Designing a nanobody against an Actinomycetota phospholipase/carboxylesterase/thioesterase domain-containing protein

A phenylalanine at the end of a target strand marks this site, which is flanked by helices rich in hydrophobic residues. The starting nanobody lays its CDR3 loop along that strand, backbone to backbone. All structures and binding outcomes here are computed predictions rather than measurements.

Target sequence: MIRELGFPDRETFTASYERASAWLDGLDFPPERTVIGGFSQGAVMSYALGLGADRPRPAGILALSGFVPTVGGFTLDLERPLPPIAIGHGTYDPVIGVDWGRQARERLEAVGADVLYREYPLPHTIDPGFLAELQHWIQQTFSAGSSAPAASREPS

Starting nanobody: QVQLVESGGGSVQAGGSLRLSCAASGSTYIILLMGWFRQAPGKEREGVAALFVFGGGTYYANSVKGRFTVSLDNAKNTVYLQMNSLKPEDTALYYCAAQTFDFFILGLFYSFNYWGQGTQVTVSA

Predicted structure:
Amino acid sequence: MIRELGFPDRETFTASYERASAWLDGLDFPPERTVIGGFSQGAVMSYALGLGADRPRPAGILALSGFVPTVGGFTLDLERPLPPIAIGHGTYDPVIGVDWGRQARERLEAVGADVLYREYPLPHTIDPGFLAELQHWIQQTFSAGSSAPAASREPS
Amino acid sequence: QVQLVESGGGSVQAGGSLRLSCAASGSTYIILLMGWFRQAPGKEREGVAALFVFGGGTYYANSVKGRFTVSLDNAKNTVYLQMNSLKPEDTALYYCAAQTFDFFILGLFYSFNYWGQGTQVTVSA
């Protein structure tokens, strides 16, 4: 079942957010030096974890085919300096309409975020051309060396 | 769902070479990173090499730089680890791993959410 890959079935936004927050806090590394990213619901969670008022600012946010969440009891902090943000969206996405990507861009640019934004003529999927561009964006967002990092714990 | 199957392990004398293969199947279009990890008996699993599937950087542990090369055959969804100038300390169970675009962390630590079964590499003195 595909929905078992990113989130457990029937979990609410708040339960998923708290689980992901706890997982990130258990990693022994500076959250300010990480890029958080995802596709669809993972993109929504990446905005939540990267922009949430109770979360440290990451080095970057990479959001593919998602939206900035509005959820009762959850608060964004858009008053602090924001990290660089990359956004990609299919123009005829039937699951999460492209207007959500456009609104995320508009909202974040309005508060001064540096946004790399791309649309492509695809449905709910990821453009291979944009993925190639994202490799350069990731490198520019980090000054990280070429050493391979240690693996984190296996999820699932 | 992504499935990873390693092959190419075996026994070799010090100074020799081996080439490991890892074939990915299933929903491979969502793979962002592929890499190799190893675990020697009584030791923690450690990263060996990794690459971004759609281009960009390759990464190596300091202990293998200049001796190991990671590469990708996109048409076959297969990542390779060419291991040259092998040493007894390279003896380990080698795992292929992948990270998908669903949700990921990049930085000092890279998350990997799919793992193969492992293939044994034994290097005799």

Numbering is sequential along each chain, not an antibody scheme. Every swap is in the binder, and each mutant is made from the incumbent, the best design so far.

Q: In CDR2, F52 rests against target Q135 and G55 grazes it, while F112 in CDR3 brushes target S152, R153 and E154. Imagine a mutant differing from the start only by F52L+G55S+F112Y. How would its predicted affinity compare?

A: Predicted affinity is far lower. No reliable pose emerges, so the contacts cannot show which swap does the harm.

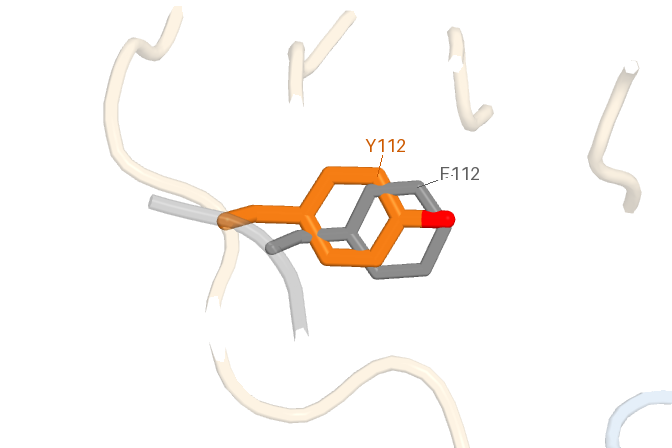
Close-up of F112Y, with the old side chain gray and the new one orange; target residues, blue in other close-ups, are too distant to be drawn. Only one of the repeated predictions is pictured each time, with dashes for its possible hydrogen bonds; a bond that most other predictions lack is treated as absent in the text.

Q: L108 in CDR3 leans on target P30, a loop residue. Briefly, how does L108P change modelled binding?

A: It boosts modelled binding and joins the incumbent. P108 meets both target F29 and P30. Elsewhere, binder F103 gains target G42 and binder I105 loses target T34. Proline restricts the backbone and may hold CDR3 in a shape that suits this loop.

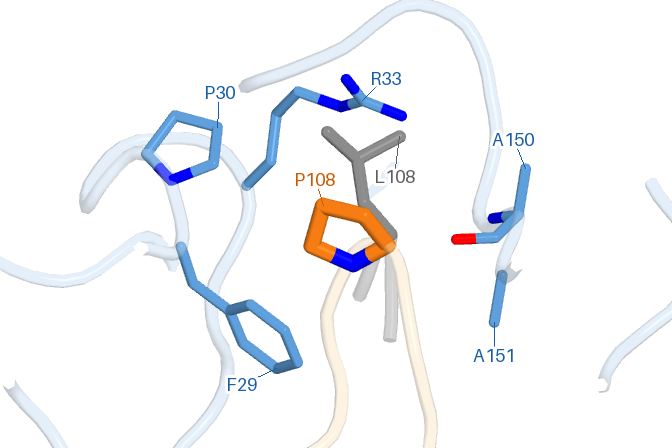
L108P beside target F29, P30 and R33.

Q: D102 in CDR3 forms a backbone hydrogen bond with target F39, the phenylalanine ending the strand. Is D102E predicted to hold the target more firmly?

A: Yes, a firmer hold is predicted, and the swap is kept. The bond persists, and CDR1 residues Y29 and I30 reach target F39 and I126, respectively. Binder I105 trades target F29 for T34, and binder F103 loses target W23. The longer side chain may place the same charge more comfortably, though its own contacts do not explain the gain.

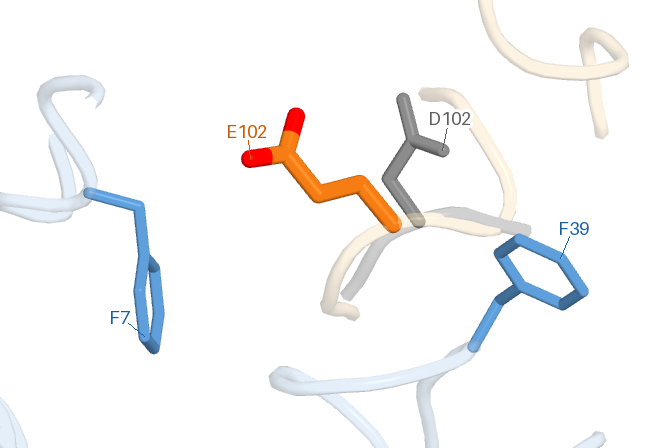
D102E with target F7 and F39.

Q: Binder E102 pairs with target F39, binder I105 nestles among target W23, L24, T34 and I36, and binder P108 now touches target F29 and R33. Claim: E102Y+I105F+P108I is a better predicted binder than the incumbent. Agree or disagree?

A: Disagree; it is predicted to bind far worse, with no dependable pose. Phenylalanine may be too large at 105, or the proline may be missed, but the causes cannot be separated.

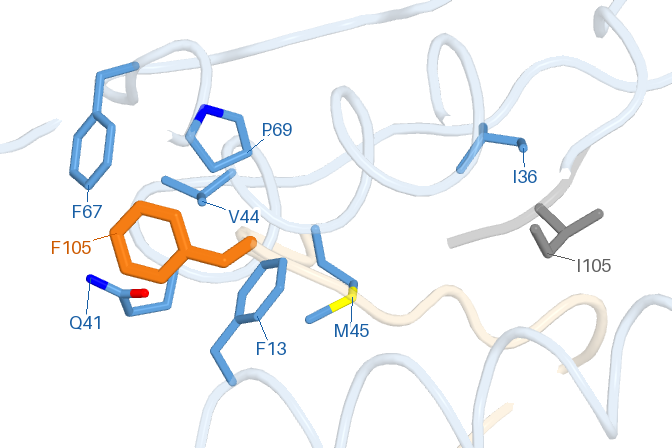
I105F, with the mutant laid onto the incumbent's pose, near target I36, Q41, V44 and M45.

Q: G107 in CDR3 skims target R33, T34 and F142. Suppose only G107S is made. How would computed affinity compare?

A: It is computed to be much lower. Serine presses on target T34 and the pose moves, separating binder Y29, I30 and F109 from target F39, I126 and L27, respectively. The position probably needs glycine's small size or backbone freedom.

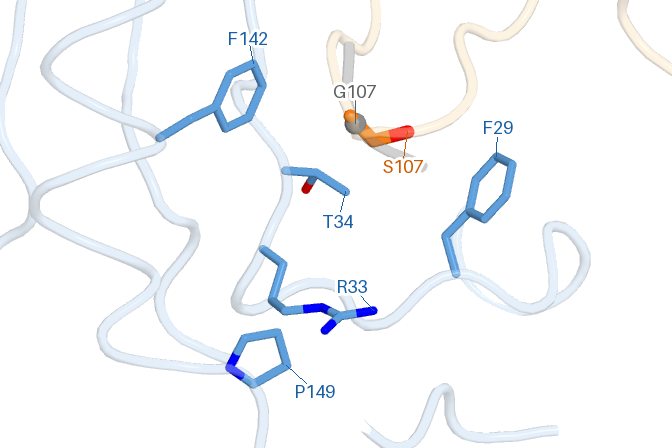
G107S among target F29, R33, T34 and F142.

Q: The backbone of G56 in CDR2 hydrogen-bonds to Q135 on a target helix. What does G56Y do to predicted binding?

A: It erodes predicted binding. The bond disappears, tyrosine merely grazes target Q139, and binder P108 leaves target R33. The ring seems to offer little in return for the lost bond.

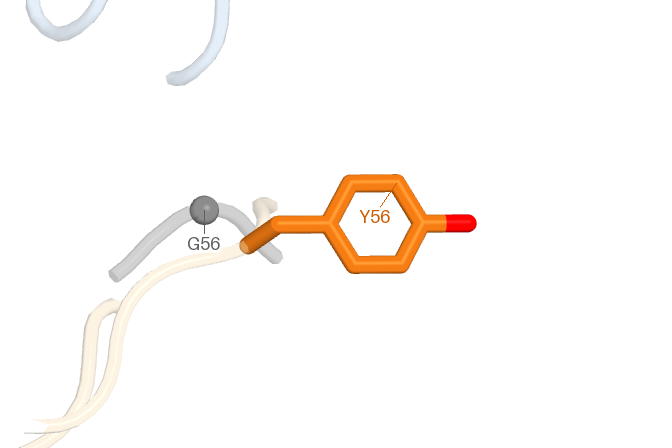
G56Y, with the old binder laid onto the new pose and no target residue near enough to draw.

Q: Binder G55 also hydrogen-bonds to target Q135 through its backbone. Would G55Q give a firmer modelled grip?

A: No, the modelled grip is weaker. Glutamine lies against target Q135, but the hydrogen bond is gone. Glycine may let this backbone approach the helix at a better angle.

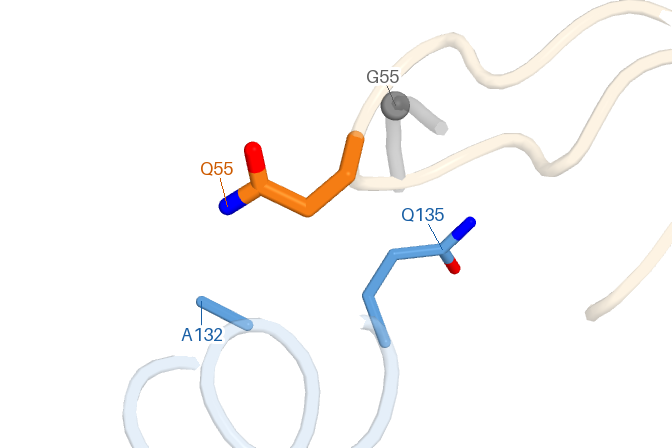
G55Q beside target A132 and Q135.

Q: F103 in CDR3 sits among target I36, G42 and L49. Claim: F103G improves predicted binding. Agree or disagree?

A: Disagree; predicted binding is far worse. Glycine hardly reaches target G37 and G38, and the nanobody shifts. Binder I105 trades target T34 for F29, and binder P108 loses target R33. Removing the ring likely empties a hydrophobic pocket between strand and helix.

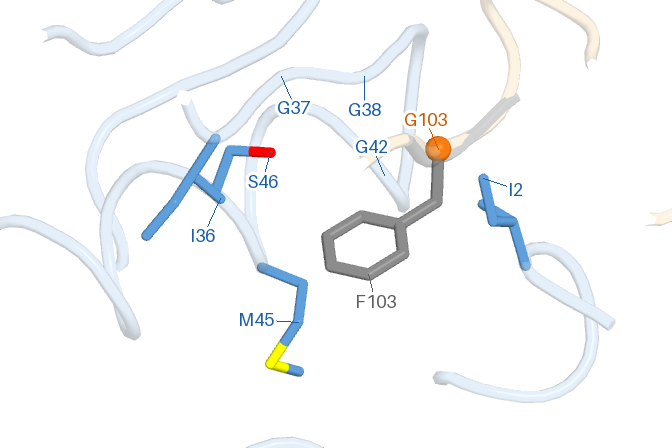
F103G with target I36, G37, G38, G42 and M45.

Q: F104 in CDR3 pairs with the backbone of target G37 and covers target G37, G38 and L62. Picture the incumbent with just F104L. Where would its expected affinity stand?

A: Expected affinity is lower. Leucine keeps the bond but covers only target G37. In the altered pose, CDR1 gains target T125, Q135 and I138 but loses F39, while binder F101 and F103 lose target I126 and I36, respectively. A broad ring probably covers the flat surface over two glycines better.

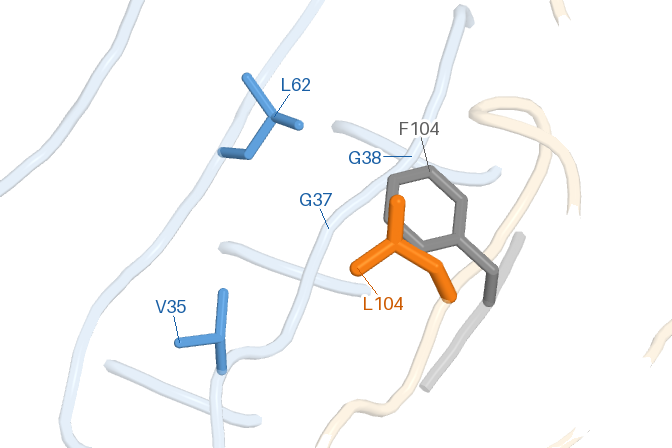
F104L against target V35, G37, G38 and L62.

Q: In CDR3, F101 pairs with the backbone of target F39 and touches target L64, I126 and L131. Binder I105 contacts target W23, L24, T34 and I36, and binder Y110 brushes target A150 and A151. How does F101P+I105V+Y110G change computed binding?

A: It strengthens computed binding, and all three swaps carry forward. P101 retains the bond and target I126, V105 meets target W23, L27, F29 and T34, and G110 grazes target F29. The pose adjusts, bringing binder L32, F52 and F103 onto target L131, I138 and A20, respectively, while binder Y29, P108 and F109 lose contacts. Smaller side chains may let the loop seat better, but no single swap can take the credit.

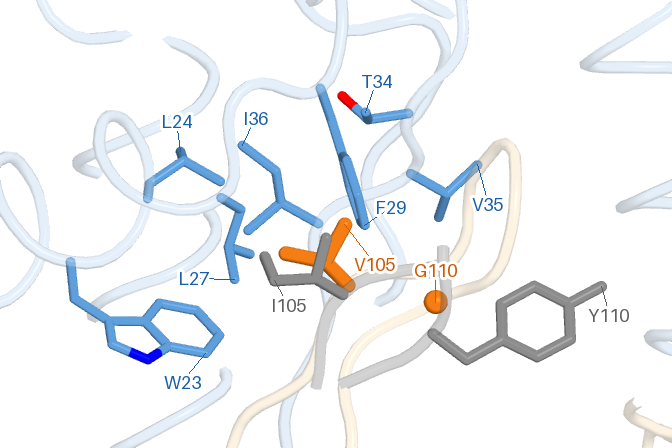
I105V and Y110G with target W23, L27, F29 and T34.

Q: T58 in CDR2 lightly touches target E154 and P155. Binder E102 pairs with target F39, and binder F103 is now enclosed by target A20, W23, I36, G42, M45 and L49. Is T58W+E102W+F103I expected to bind more firmly?

A: No, it is expected to bind far less firmly, and no trustworthy pose is found. Losing the ring at 103 is a plausible cause, given F103G, though either tryptophan could contribute.

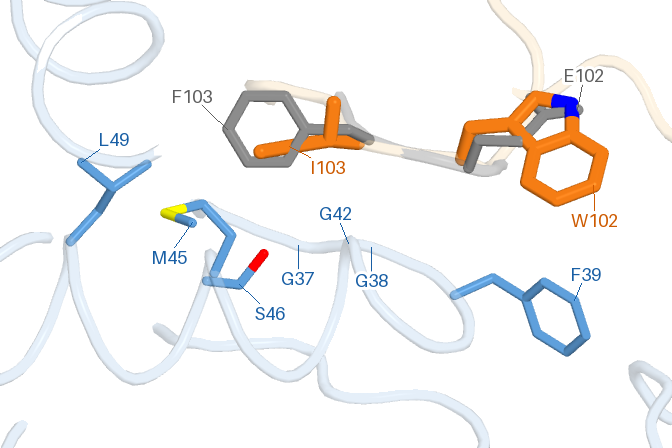
F103I and E102W near target F39, G42, M45 and L49.

Q: S111 in CDR3 rests on target W23. Claim: S111P makes a better modelled binder. Agree or disagree?

A: Disagree; modelled binding is worse. Proline touches target W23, L27 and F29, and binder G57 gains a backbone hydrogen bond to target Q135. But as the pose shifts, binder F103 loses target A20 and M45, and binder V105 loses target L27. The local gain seems to cost packing in the pocket.

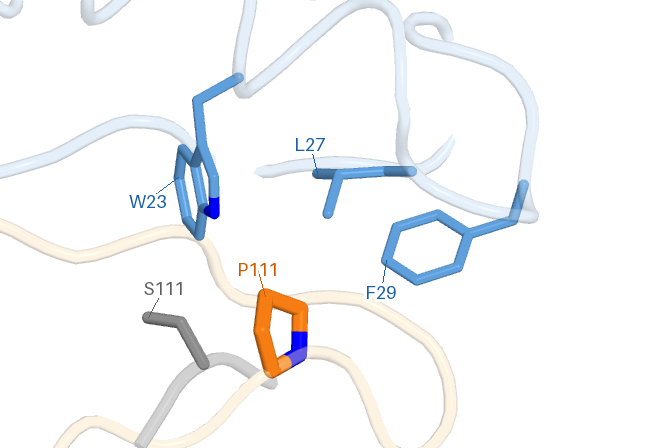
S111P beside target W23, L27 and F29.

Q: N113 in CDR3 has no lasting contact with the target. If N113T were the only difference, how would predicted affinity compare?

A: Predicted affinity is lower. Threonine makes no lasting contact either, although the pose moves. The contacts do not explain this loss.

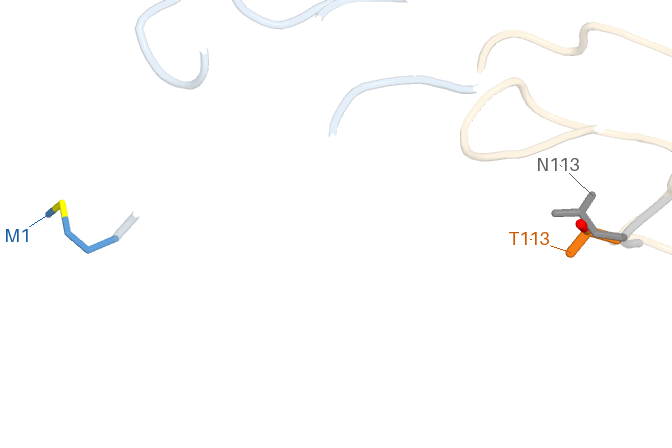
N113T with target M1.

Q: Binder F104 still bonds to target G37 and lies over target G37, G38 and L62. What is the computed effect of F104Q?

A: It sharply erodes computed binding, leaving no credible pose. Together with the milder loss from leucine, this suggests that the patch needs a nonpolar side chain and prefers a broad one.

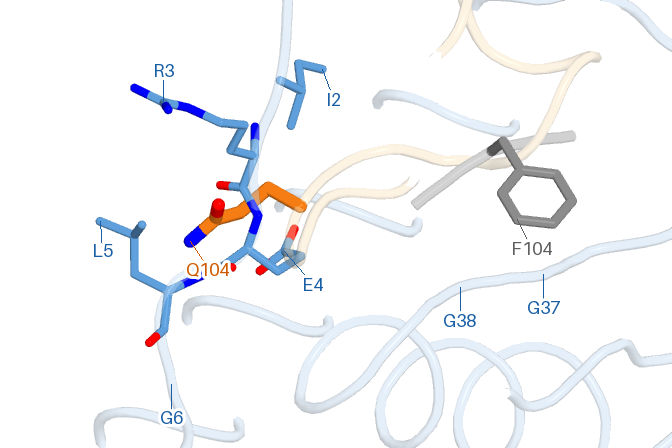
F104Q, with the mutant laid onto the incumbent's pose, near target I2, L5, G37 and G38.

Q: Binder T58 grazes target E154 and P155, binder E102 pairs with target F39, and binder G107 skims target R33, T34 and F142. Does T58Q+E102Y+G107R tighten the predicted hold?

A: No, the predicted hold is much looser. Q58 has no steady partner, Y102 keeps the bond and adds packing against target F39 and I126, and R107 meets target F29 and T34. Binder F103 loses target I36. G107S makes the lost glycine the likeliest cause, without proving it.

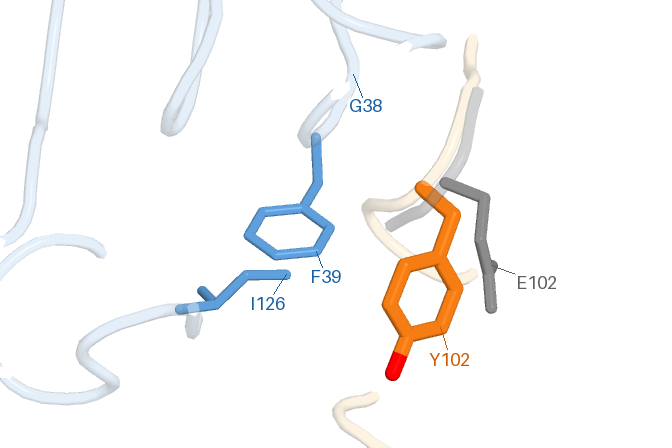
E102Y with target G38, F39 and I126.

Q: Binder F103 fills its pocket, binder V105 touches target W23, L27, F29 and T34, and binder S111 also meets target W23. Claim: F103W+V105F+S111M beats the incumbent in expected binding. Agree or disagree?

A: Disagree; expected binding is far worse, and the nanobody cannot be placed reliably. All three swaps add bulk around target W23, so crowding is a reasonable guess.

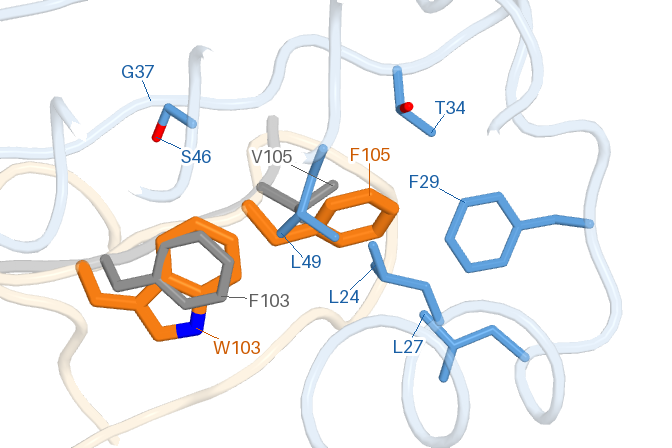
F103W and V105F among target L24, L27, F29, T34 and L49.

Q: L32 in CDR1 lies against L131 on a target helix. Imagine L32F alone. How would modelled affinity compare?

A: Modelled affinity is lower. Phenylalanine only brushes target L131 and the pose changes. Binder G57 bonds to target Q135 and binder V105 gains target L24, but binder L106 loses its packing against target V35. The rigid ring may fit this helix less well than leucine.

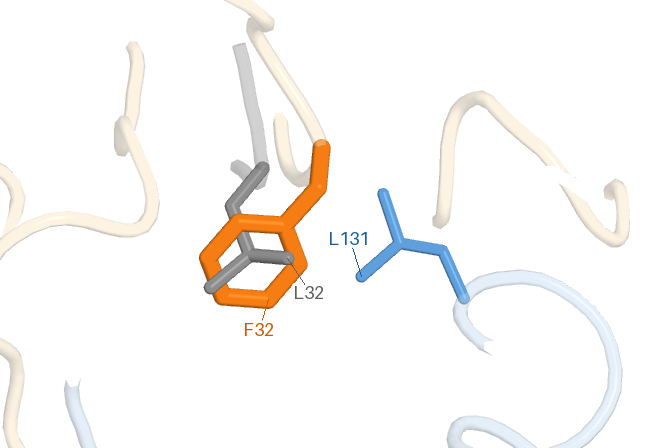
L32F beside target L131.

Q: In CDR2, F54 sits on target P128 and L131, G56 now only grazes target Q135, and T58 brushes target E154 and P155. Is F54W+G56T+T58R predicted to bind more firmly?

A: No, it is predicted to bind about as firmly, so the incumbent stays. In a shifted pose, W54 keeps the same partners, the T56 backbone hydrogen-bonds to target Q135, and R58 finds no steady contact. This edge may be tolerant, or the effects may cancel.

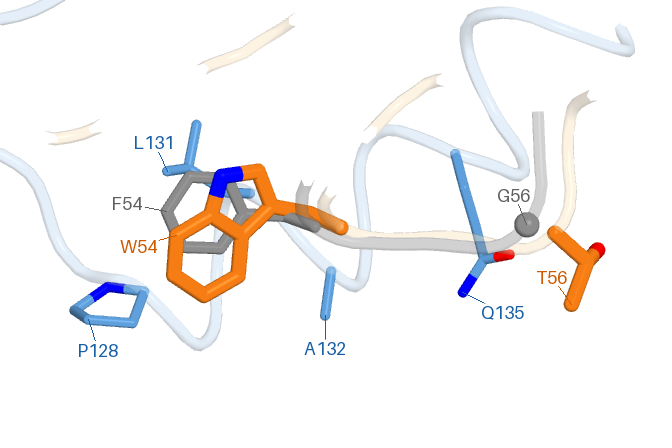
F54W and G56T with target P128, L131, A132 and Q135.

The best design overall carries F101P+D102E+I105V+L108P+Y110G. It is predicted to bind far better than the start, with a confidently modelled interface.

Final nanobody: QVQLVESGGGSVQAGGSLRLSCAASGSTYIILLMGWFRQAPGKEREGVAALFVFGGGTYYANSVKGRFTVSLDNAKNTVYLQMNSLKPEDTALYYCAAQTPEFFVLGPFGSFNYWGQGTQVTVSA

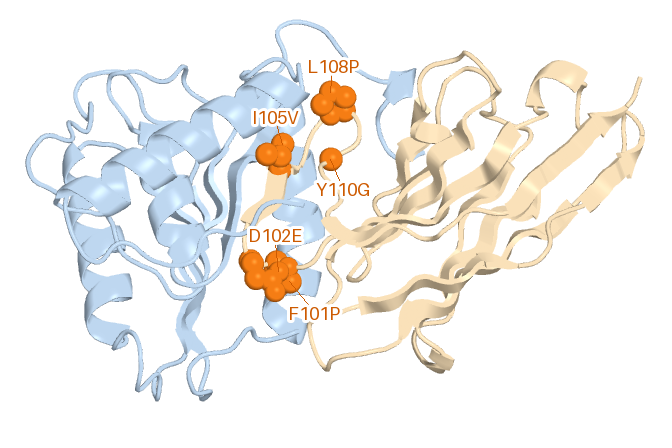
The final complex, with the target pale blue, the binder pale orange and side chains that differ from the start as orange spheres.

The predictions favor a CDR3 that extends the target's sheet, with the backbones of binder 101 and 102 bonding to target F39, 104 to target G37, and 106 to target V35. They favor phenylalanine at binder 103 for the hydrophobic pocket and at 104 over the target's glycines, along with glutamate over aspartate at 102, glycine at 107 and proline at 108. Proline at 101, valine at 105 and glycine at 110 are supported only as a group. On the flanking helices, the favored design sets binder L32 and an aromatic residue at 54 against target L131, and binder L106 against target I138 and F142.

The predictions disfavor shrinking binder 103 or 104, making 104 polar, or adding a side chain at 107, as well as L32F, G55Q, G56Y, S111P and N113T. Bulky aromatics at 102 and 105 also look risky, though they appear only alongside other swaps. Added local contact seems worth little when it unseats the CDR3 core.